Biochemist: The target is a predicted SPP1-family phage head-tail adaptor from Sphingomonas: MKPLSQPDLRHQLVALRATKVKDGKGGFTEQWTEIARPWAEVTGLGGRESVMNKVLEGVTVVRVRMWHRDDIDAPCRLRHGDRLFDIRSIDDPFGTRRELLIVADDQGTKAPR

The starting design is a 94-residue minibinder: QRLLLFIVPRRRARRRARRLLRRHRRKSRRALRRYRREWRRDHDHDHDHDHDHDHRVRILGGFLTPAGFVLIAVNGDNLIFLLFTNNPYYNDSQ

A model of the two together, with the target as the first chain:
Amino acid sequence: MKPLSQPDLRHQLVALRATKVKDGKGGFTEQWTEIARPWAEVTGLGGRESVMNKVLEGVTVVRVRMWHRDDIDAPCRLRHGDRLFDIRSIDDPFGTRRELLIVADDQGTKAPR
Amino acid sequence: QRLLLFIVPRRRARRRARRLLRRHRRKSRRALRRYRREWRRDHDHDHDHDHDHDHRVRILGGFLTPAGFVLIAVNGDNLIFLLFTNNPYYNDSQ
């Protein structure tokens, strides 16, 4: 995997975080709020055995690379166009705090109404 | 239409492939005939008479999924899962 460079960051994503909102009945619902719009490289992960089951079931699995930042973590979601991805892993691939390597998929979100 | 290739050691994928083929065998026969023809047409150049059996690909079967049609083949010690899909995330323009 080559080091990430600025020209690779061709897709703007919307990063979302859930907050609890009172539902008026003494309970809570989740509301997803935009926290950032990072530019990223987005690549489908269709040829790996590790994601084969998901891909064969119609789940889109992507690798997302962006400059390192502290506000995006595993509970976040990433929106790309009309697709909404749950983050499955976040990694600092060299430990240098230069970039994030994110694996995400739309398994829980691929069929929203 | 895109073709995704998953190469999996037969030992690790044999049970899964057999289960999938049994489950979908009747529903997918027409589609299997279509995509088997498409696979053979696209790979005519691999039949060059070198007689290296380690490079031969044999089609075991196939089935339709929500992602597209899956063709299952074997090549020596590996199973090959071929997915014919229209998902745009698997093109070169990403």

Where do they meet?

Structural biologist: At the target's glycine-rich loop, L45 to R48, a helical stretch from E49 to E57, and a neighboring strand surface including V42, V62, H80, R83 and F85. All structures and binding outcomes here are computed, not measured.

Biochemist: Take F6Q+L83A+D92Y. In the binder's strands, F6 lies against target G46, G47, R48, M52 and V55, while L83 grazes V55 and L56. Loop residue D92 has no steady partner. Does binding get worse or better?

Structural biologist: Worse, the model predicts, and it cannot place the mutant reliably. Losing a ring that covers exposed glycine backbone could explain that, but the replacements can't be separated.

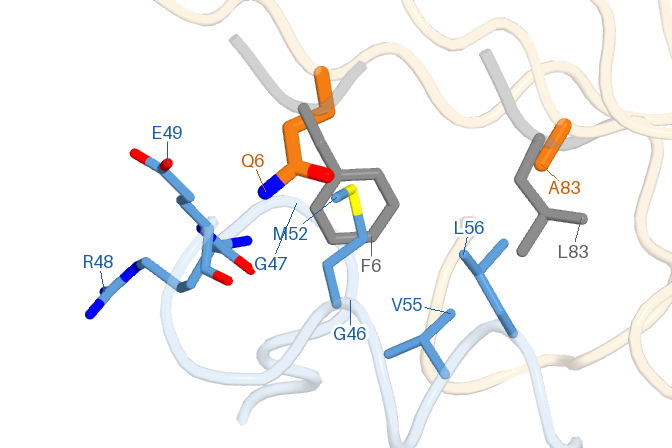
F6Q and L83A near target G46 to E49, M52, V55 and L56, with old side chains gray, new ones orange and target residues blue. Throughout, dashed lines are the polar contacts of just the one model drawn; some don't hold up in repeat predictions, and the text doesn't count them.

Biochemist: Binder F81, on a strand, rests against target M52. Where does F81R stand relative to the working design, still our starting sequence?

Structural biologist: Behind it in the predictions, with no dependable placement. Methionine probably prefers an aromatic neighbor to a charge.

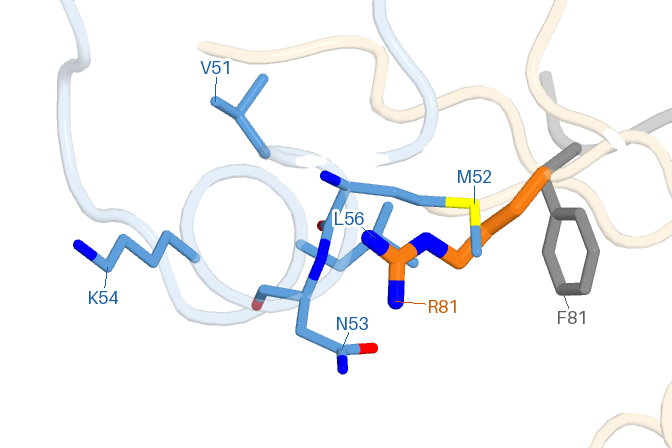
F81R, overlaid on the earlier pose, near target M52, N53 and L56.

Biochemist: Binder loop residue P88 brushes target R83. I need something at least as good as the working design. Does P88Y clear that bar?

Structural biologist: Yes, it roughly matches it in predicted binding. The binder sits differently, though, and Y88 finds no steady partner. We keep proline.

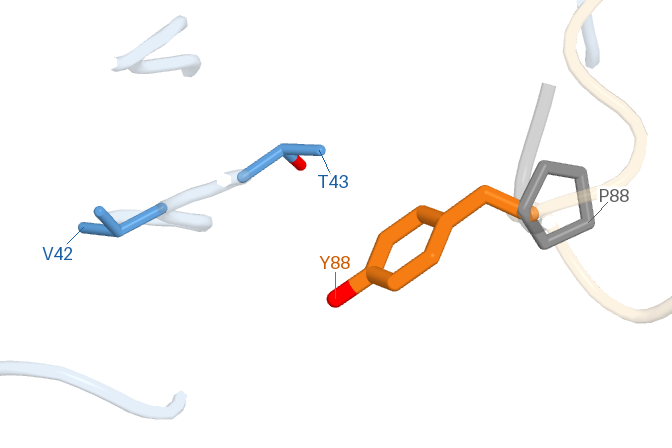
P88Y near target V42 and T43, with the old binder overlaid on the new pose.

Biochemist: Now R29Y+A67K+Y89I. Binder R29 has no regular contact, and A67 touches target L56. Loop residue Y89 nestles among target V42, T60, V62, H80, R83 and F85, hydrogen-bonding to H80 and, backbone to backbone, to G44. Better or worse?

Structural biologist: Worse, most likely; the predicted placement is uncertain. Isoleucine lacks tyrosine's reach and hydroxyl, though the other replacements may contribute.

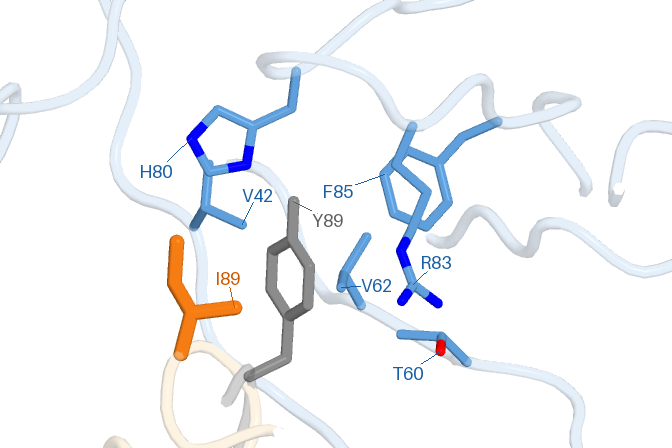
Y89I among target V42, T60, V62, H80, R83 and F85.

Biochemist: Where does T65M+V70Y+Y90F stand? Binder strand residues T65 and V70 skim target L56. Loop residue Y90 contacts G44, G46 and V55 and hydrogen-bonds to the V61 backbone.

Structural biologist: It is predicted to trail the working design, without a trustworthy binding mode. The missing hydroxyl is one suspect, crowding near L56 another.

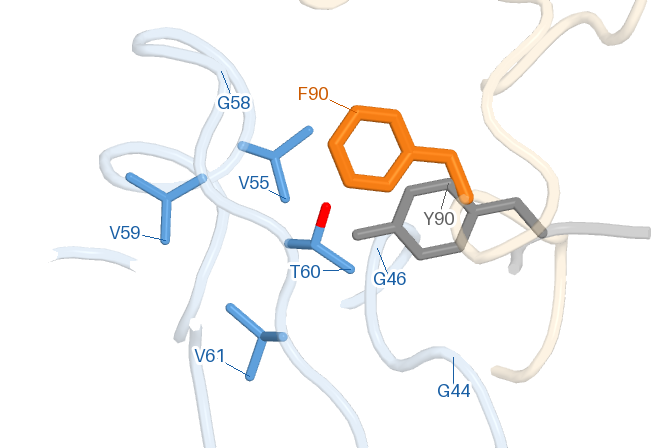
Y90F near target G44, G46, V55 and V61.

Biochemist: Does L4V+F6W+Y89H clear the bar? Binder L4 touches target G46, F6 covers the glycine loop, and Y89 occupies the pocket by H80.

Structural biologist: No, its computed binding falls short, and its position is unresolved. Rings remain at 6 and 89, so aromaticity alone may not suffice, but L4V clouds that reading.

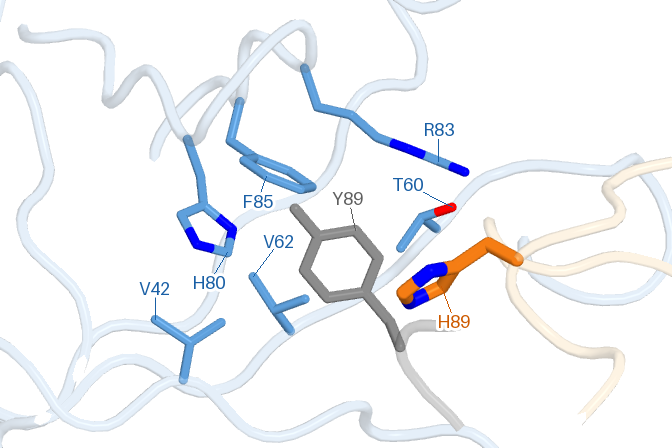
Y89H, overlaid on the earlier pose, near target V62, H80 and F85.

Biochemist: In R12I+P66T+Q94E, binder helix residue R12 starts out salt-bridged to target E49, P66 grazes L56 and E57, and Q94 hydrogen-bonds to the G44 backbone. Which way does binding go?

Structural biologist: Down, in the prediction, with no clear docking arrangement. Isoleucine cannot form the salt bridge, which may be part of the reason.

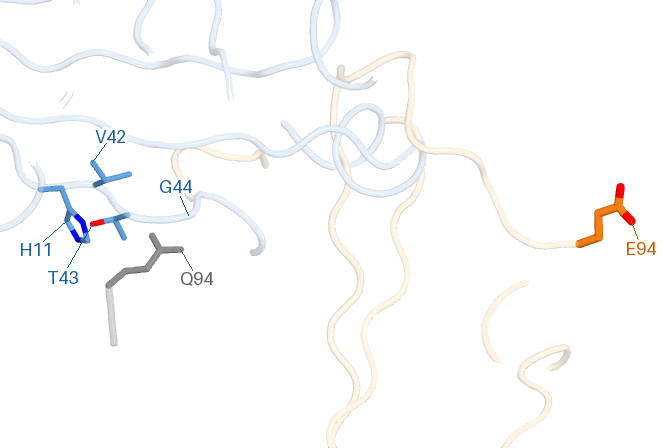
Q94E, overlaid on the earlier pose, near target V42, T43 and G44.

Biochemist: Y89D alone changes the binder's tyrosine in the H80 pocket. Where does that stand?

Structural biologist: Behind the working design, and the model cannot settle its position. A short, charged side chain presumably leaves target V42, V62 and F85 uncovered.

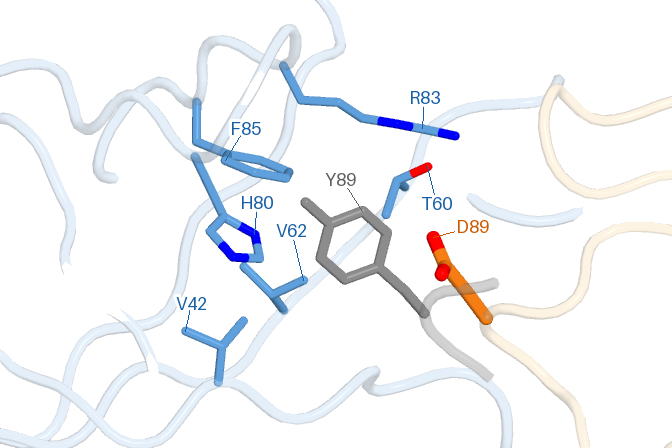
Y89D, overlaid on the earlier pose, near target V42, V62, H80 and F85.

Biochemist: D42, in the binder's helix, has no steady target contact. Does D42R clear the bar?

Structural biologist: Yes, it is predicted to surpass it, and becomes the working design. R42 has no steady contact either, but binder P66 now rests against target E57. Any effect is probably indirect.

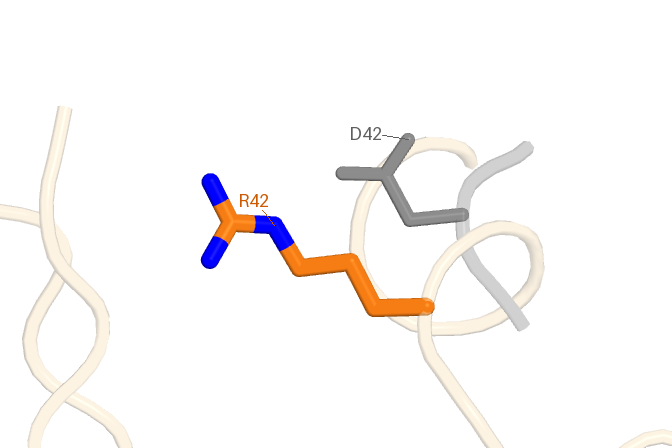
D42R on the binder, with no target residue close enough to draw.

Biochemist: Binder I7, on the first strand, only brushes target E49. Is I7T better or worse?

Structural biologist: Better, according to the model, so we carry it forward. Threonine keeps the beta branching that suits strands and brushes E49 just as lightly. The contacts don't explain the gain.

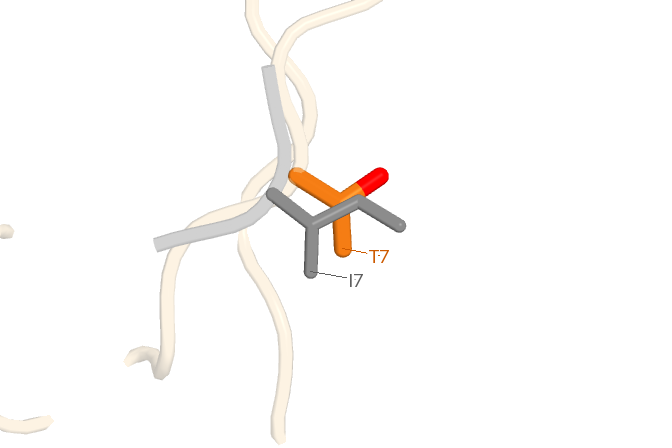
I7T, with no target residue close enough to draw.

Biochemist: R12M changes only the binder's salt-bridge partner for target E49. Where does it stand?

Structural biologist: Behind the working design in computed binding. M12 holds no steady contact, and binder F6 loses target G46 while P66 loses E57. Methionine has length but no charge, so the bridge probably helps seat the wider interface.

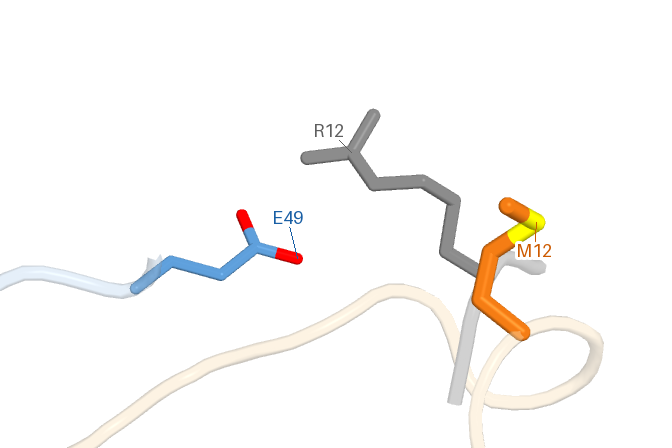
R12M beside target E49.

Biochemist: Does L5I+H24N+N75R clear the bar? Binder strand residue L5 skims target G47; H24 in the helix and N75 on a strand have no regular partners.

Structural biologist: Yes, the prediction puts it ahead, and the working design takes all three. I5 still skims G47, and N24 and R75 gain no partners. The contacts offer no explanation, and no single replacement can take the credit.

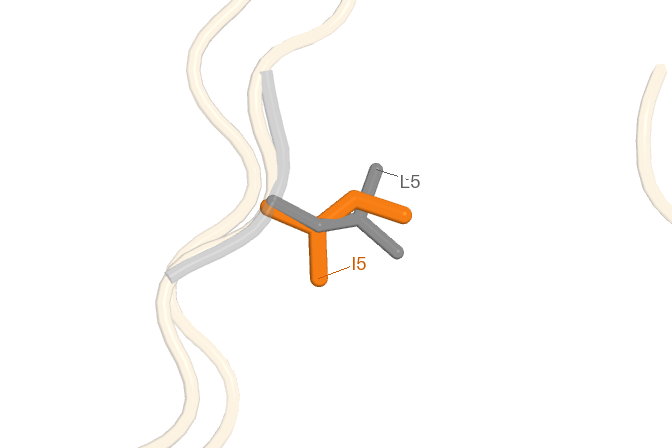
L5I, with no target residue close enough to draw.

Biochemist: Consider A67R+Y89F+S93D. Binder A67 touches target L56, Y89 sits in its pocket bonded to H80, and S93 grazes G47. Worse or better?

Structural biologist: Much worse, by the prediction, with no reliable placement. Phenylalanine lacks the hydroxyl that presumably bonds H80, but a bulky charge beside L56, or the new aspartate, could also be responsible.

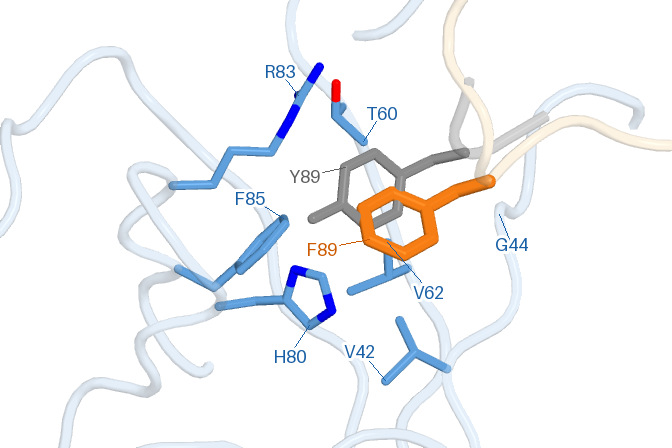
Y89F among target V42, G44, T60, V62, H80, R83 and F85.

Biochemist: Where does V70I+F81H+Y89P stand? Binder V70 skims target L56, F81 meets M52, and Y89 has its pocket and the G44 backbone bond.

Structural biologist: Far behind in the predictions, its position undetermined. Proline has neither an aromatic ring nor a backbone NH, and histidine makes a more polar neighbor for M52. Either could hurt.

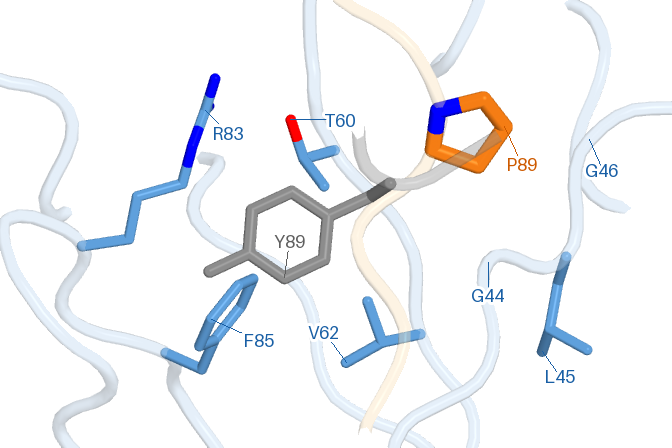
Y89P, overlaid on the earlier pose, near target G44, T60, V62 and F85.

Biochemist: Binder Y90 now contacts target G44, L45, G46, V55 and T60, and hydrogen-bonds to the backbones of V59 and V61. Does Y90W clear the bar?

Structural biologist: No, it is predicted to fall far short. Tryptophan keeps most of the packing but loses G46 and the hydrogen bonds. That suggests tyrosine's hydroxyl matters, consistent with the mutant containing Y90F.

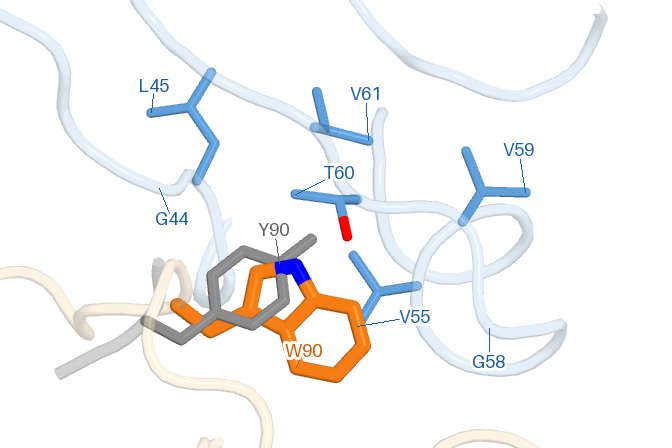
Y90W near target G44, L45, V55, V59, T60 and V61.

Biochemist: Y89R puts arginine where the binder's tyrosine meets target H80, R83 and F85. Better or worse?

Structural biologist: Much worse in the model, which finds no convincing placement. Repulsion from R83 is possible, but aspartate also lost ground, so the shared cause is more likely the missing tyrosine ring and hydroxyl.

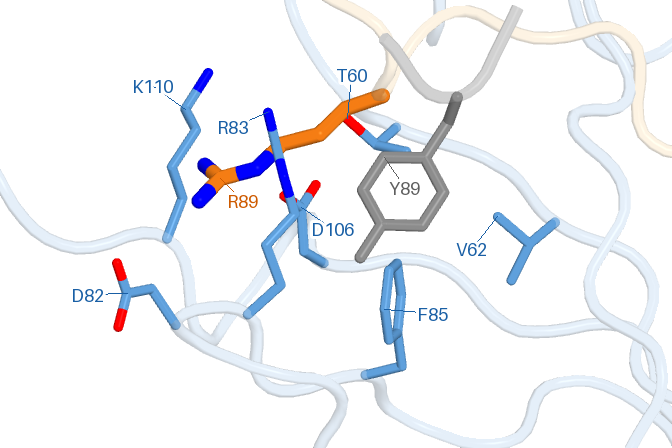
Y89R, overlaid on the earlier pose, near target T60, V62, R83 and F85.

Biochemist: Binder L83 now sits firmly against target L56. Where does L83V stand?

Structural biologist: Behind the working design, as computed. Valine only grazes L56, and binder T65 loses its hydrogen bond to that residue's backbone. Leucine's reach seems useful, which also fits the mutant containing L83A.

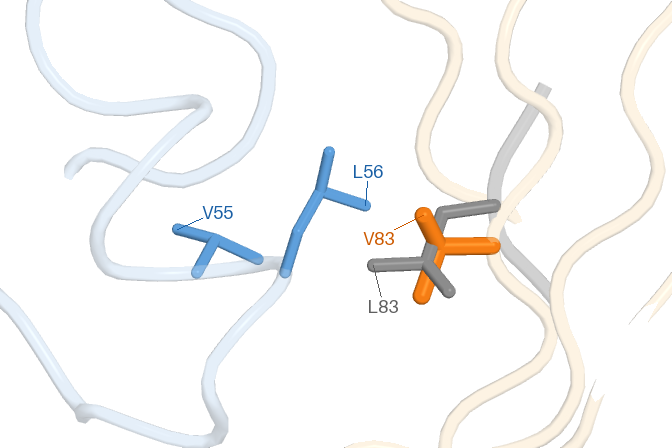
L83V beside target V55 and L56.

Biochemist: Which design is best overall?

Structural biologist: The one carrying L5I+I7T+H24N+D42R+N75R: QRLLIFTVPRRRARRRARRLLRRNRRKSRRALRRYRREWRRRHDHDHDHDHDHDHRVRILGGFLTPAGFVLIAVRGDNLIFLLFTNNPYYNDSQ

It is predicted to bind far better than the start, with a confidently modelled interface, although none of those replacements makes a substantial target contact.

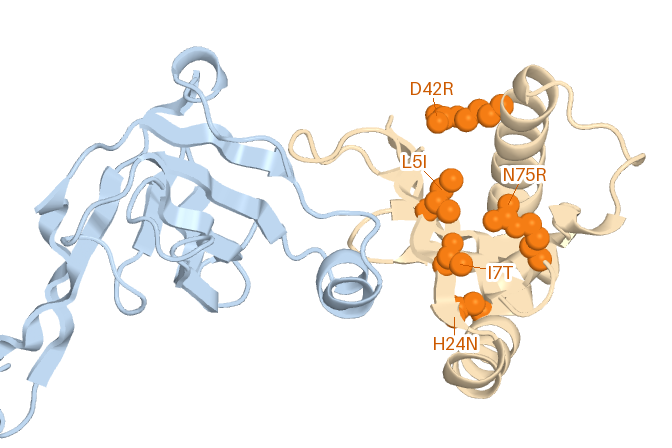
The final complex, with the target pale blue, the binder pale orange and side chains that differ from the start as orange spheres.

Biochemist: So what does this target want from a binder?

Structural biologist: The predictions favor tyrosine at binder position 89, filling the pocket by target H80, and at 90, hydrogen-bonding to the V59 and V61 backbones. They favor a positive charge at 12 for E49, phenylalanine at 81 against M52, and leucine's length at 83 against L56.

Binder L4, F6 and V8 add nonpolar cover from the target's glycine loop to its helix, and T65, P66 and A67 meet L56 and E57. Binder R16 and N87 hydrogen-bond to target N53 and T60. None of these positions was changed alone, so their individual importance is less certain.

The predictions argue against charges at 81 or 89, swapping either tyrosine even for another aromatic, neutralizing 12 or shortening 83. They favor keeping those contacts and exploring positions at the edge of the interface or away from it.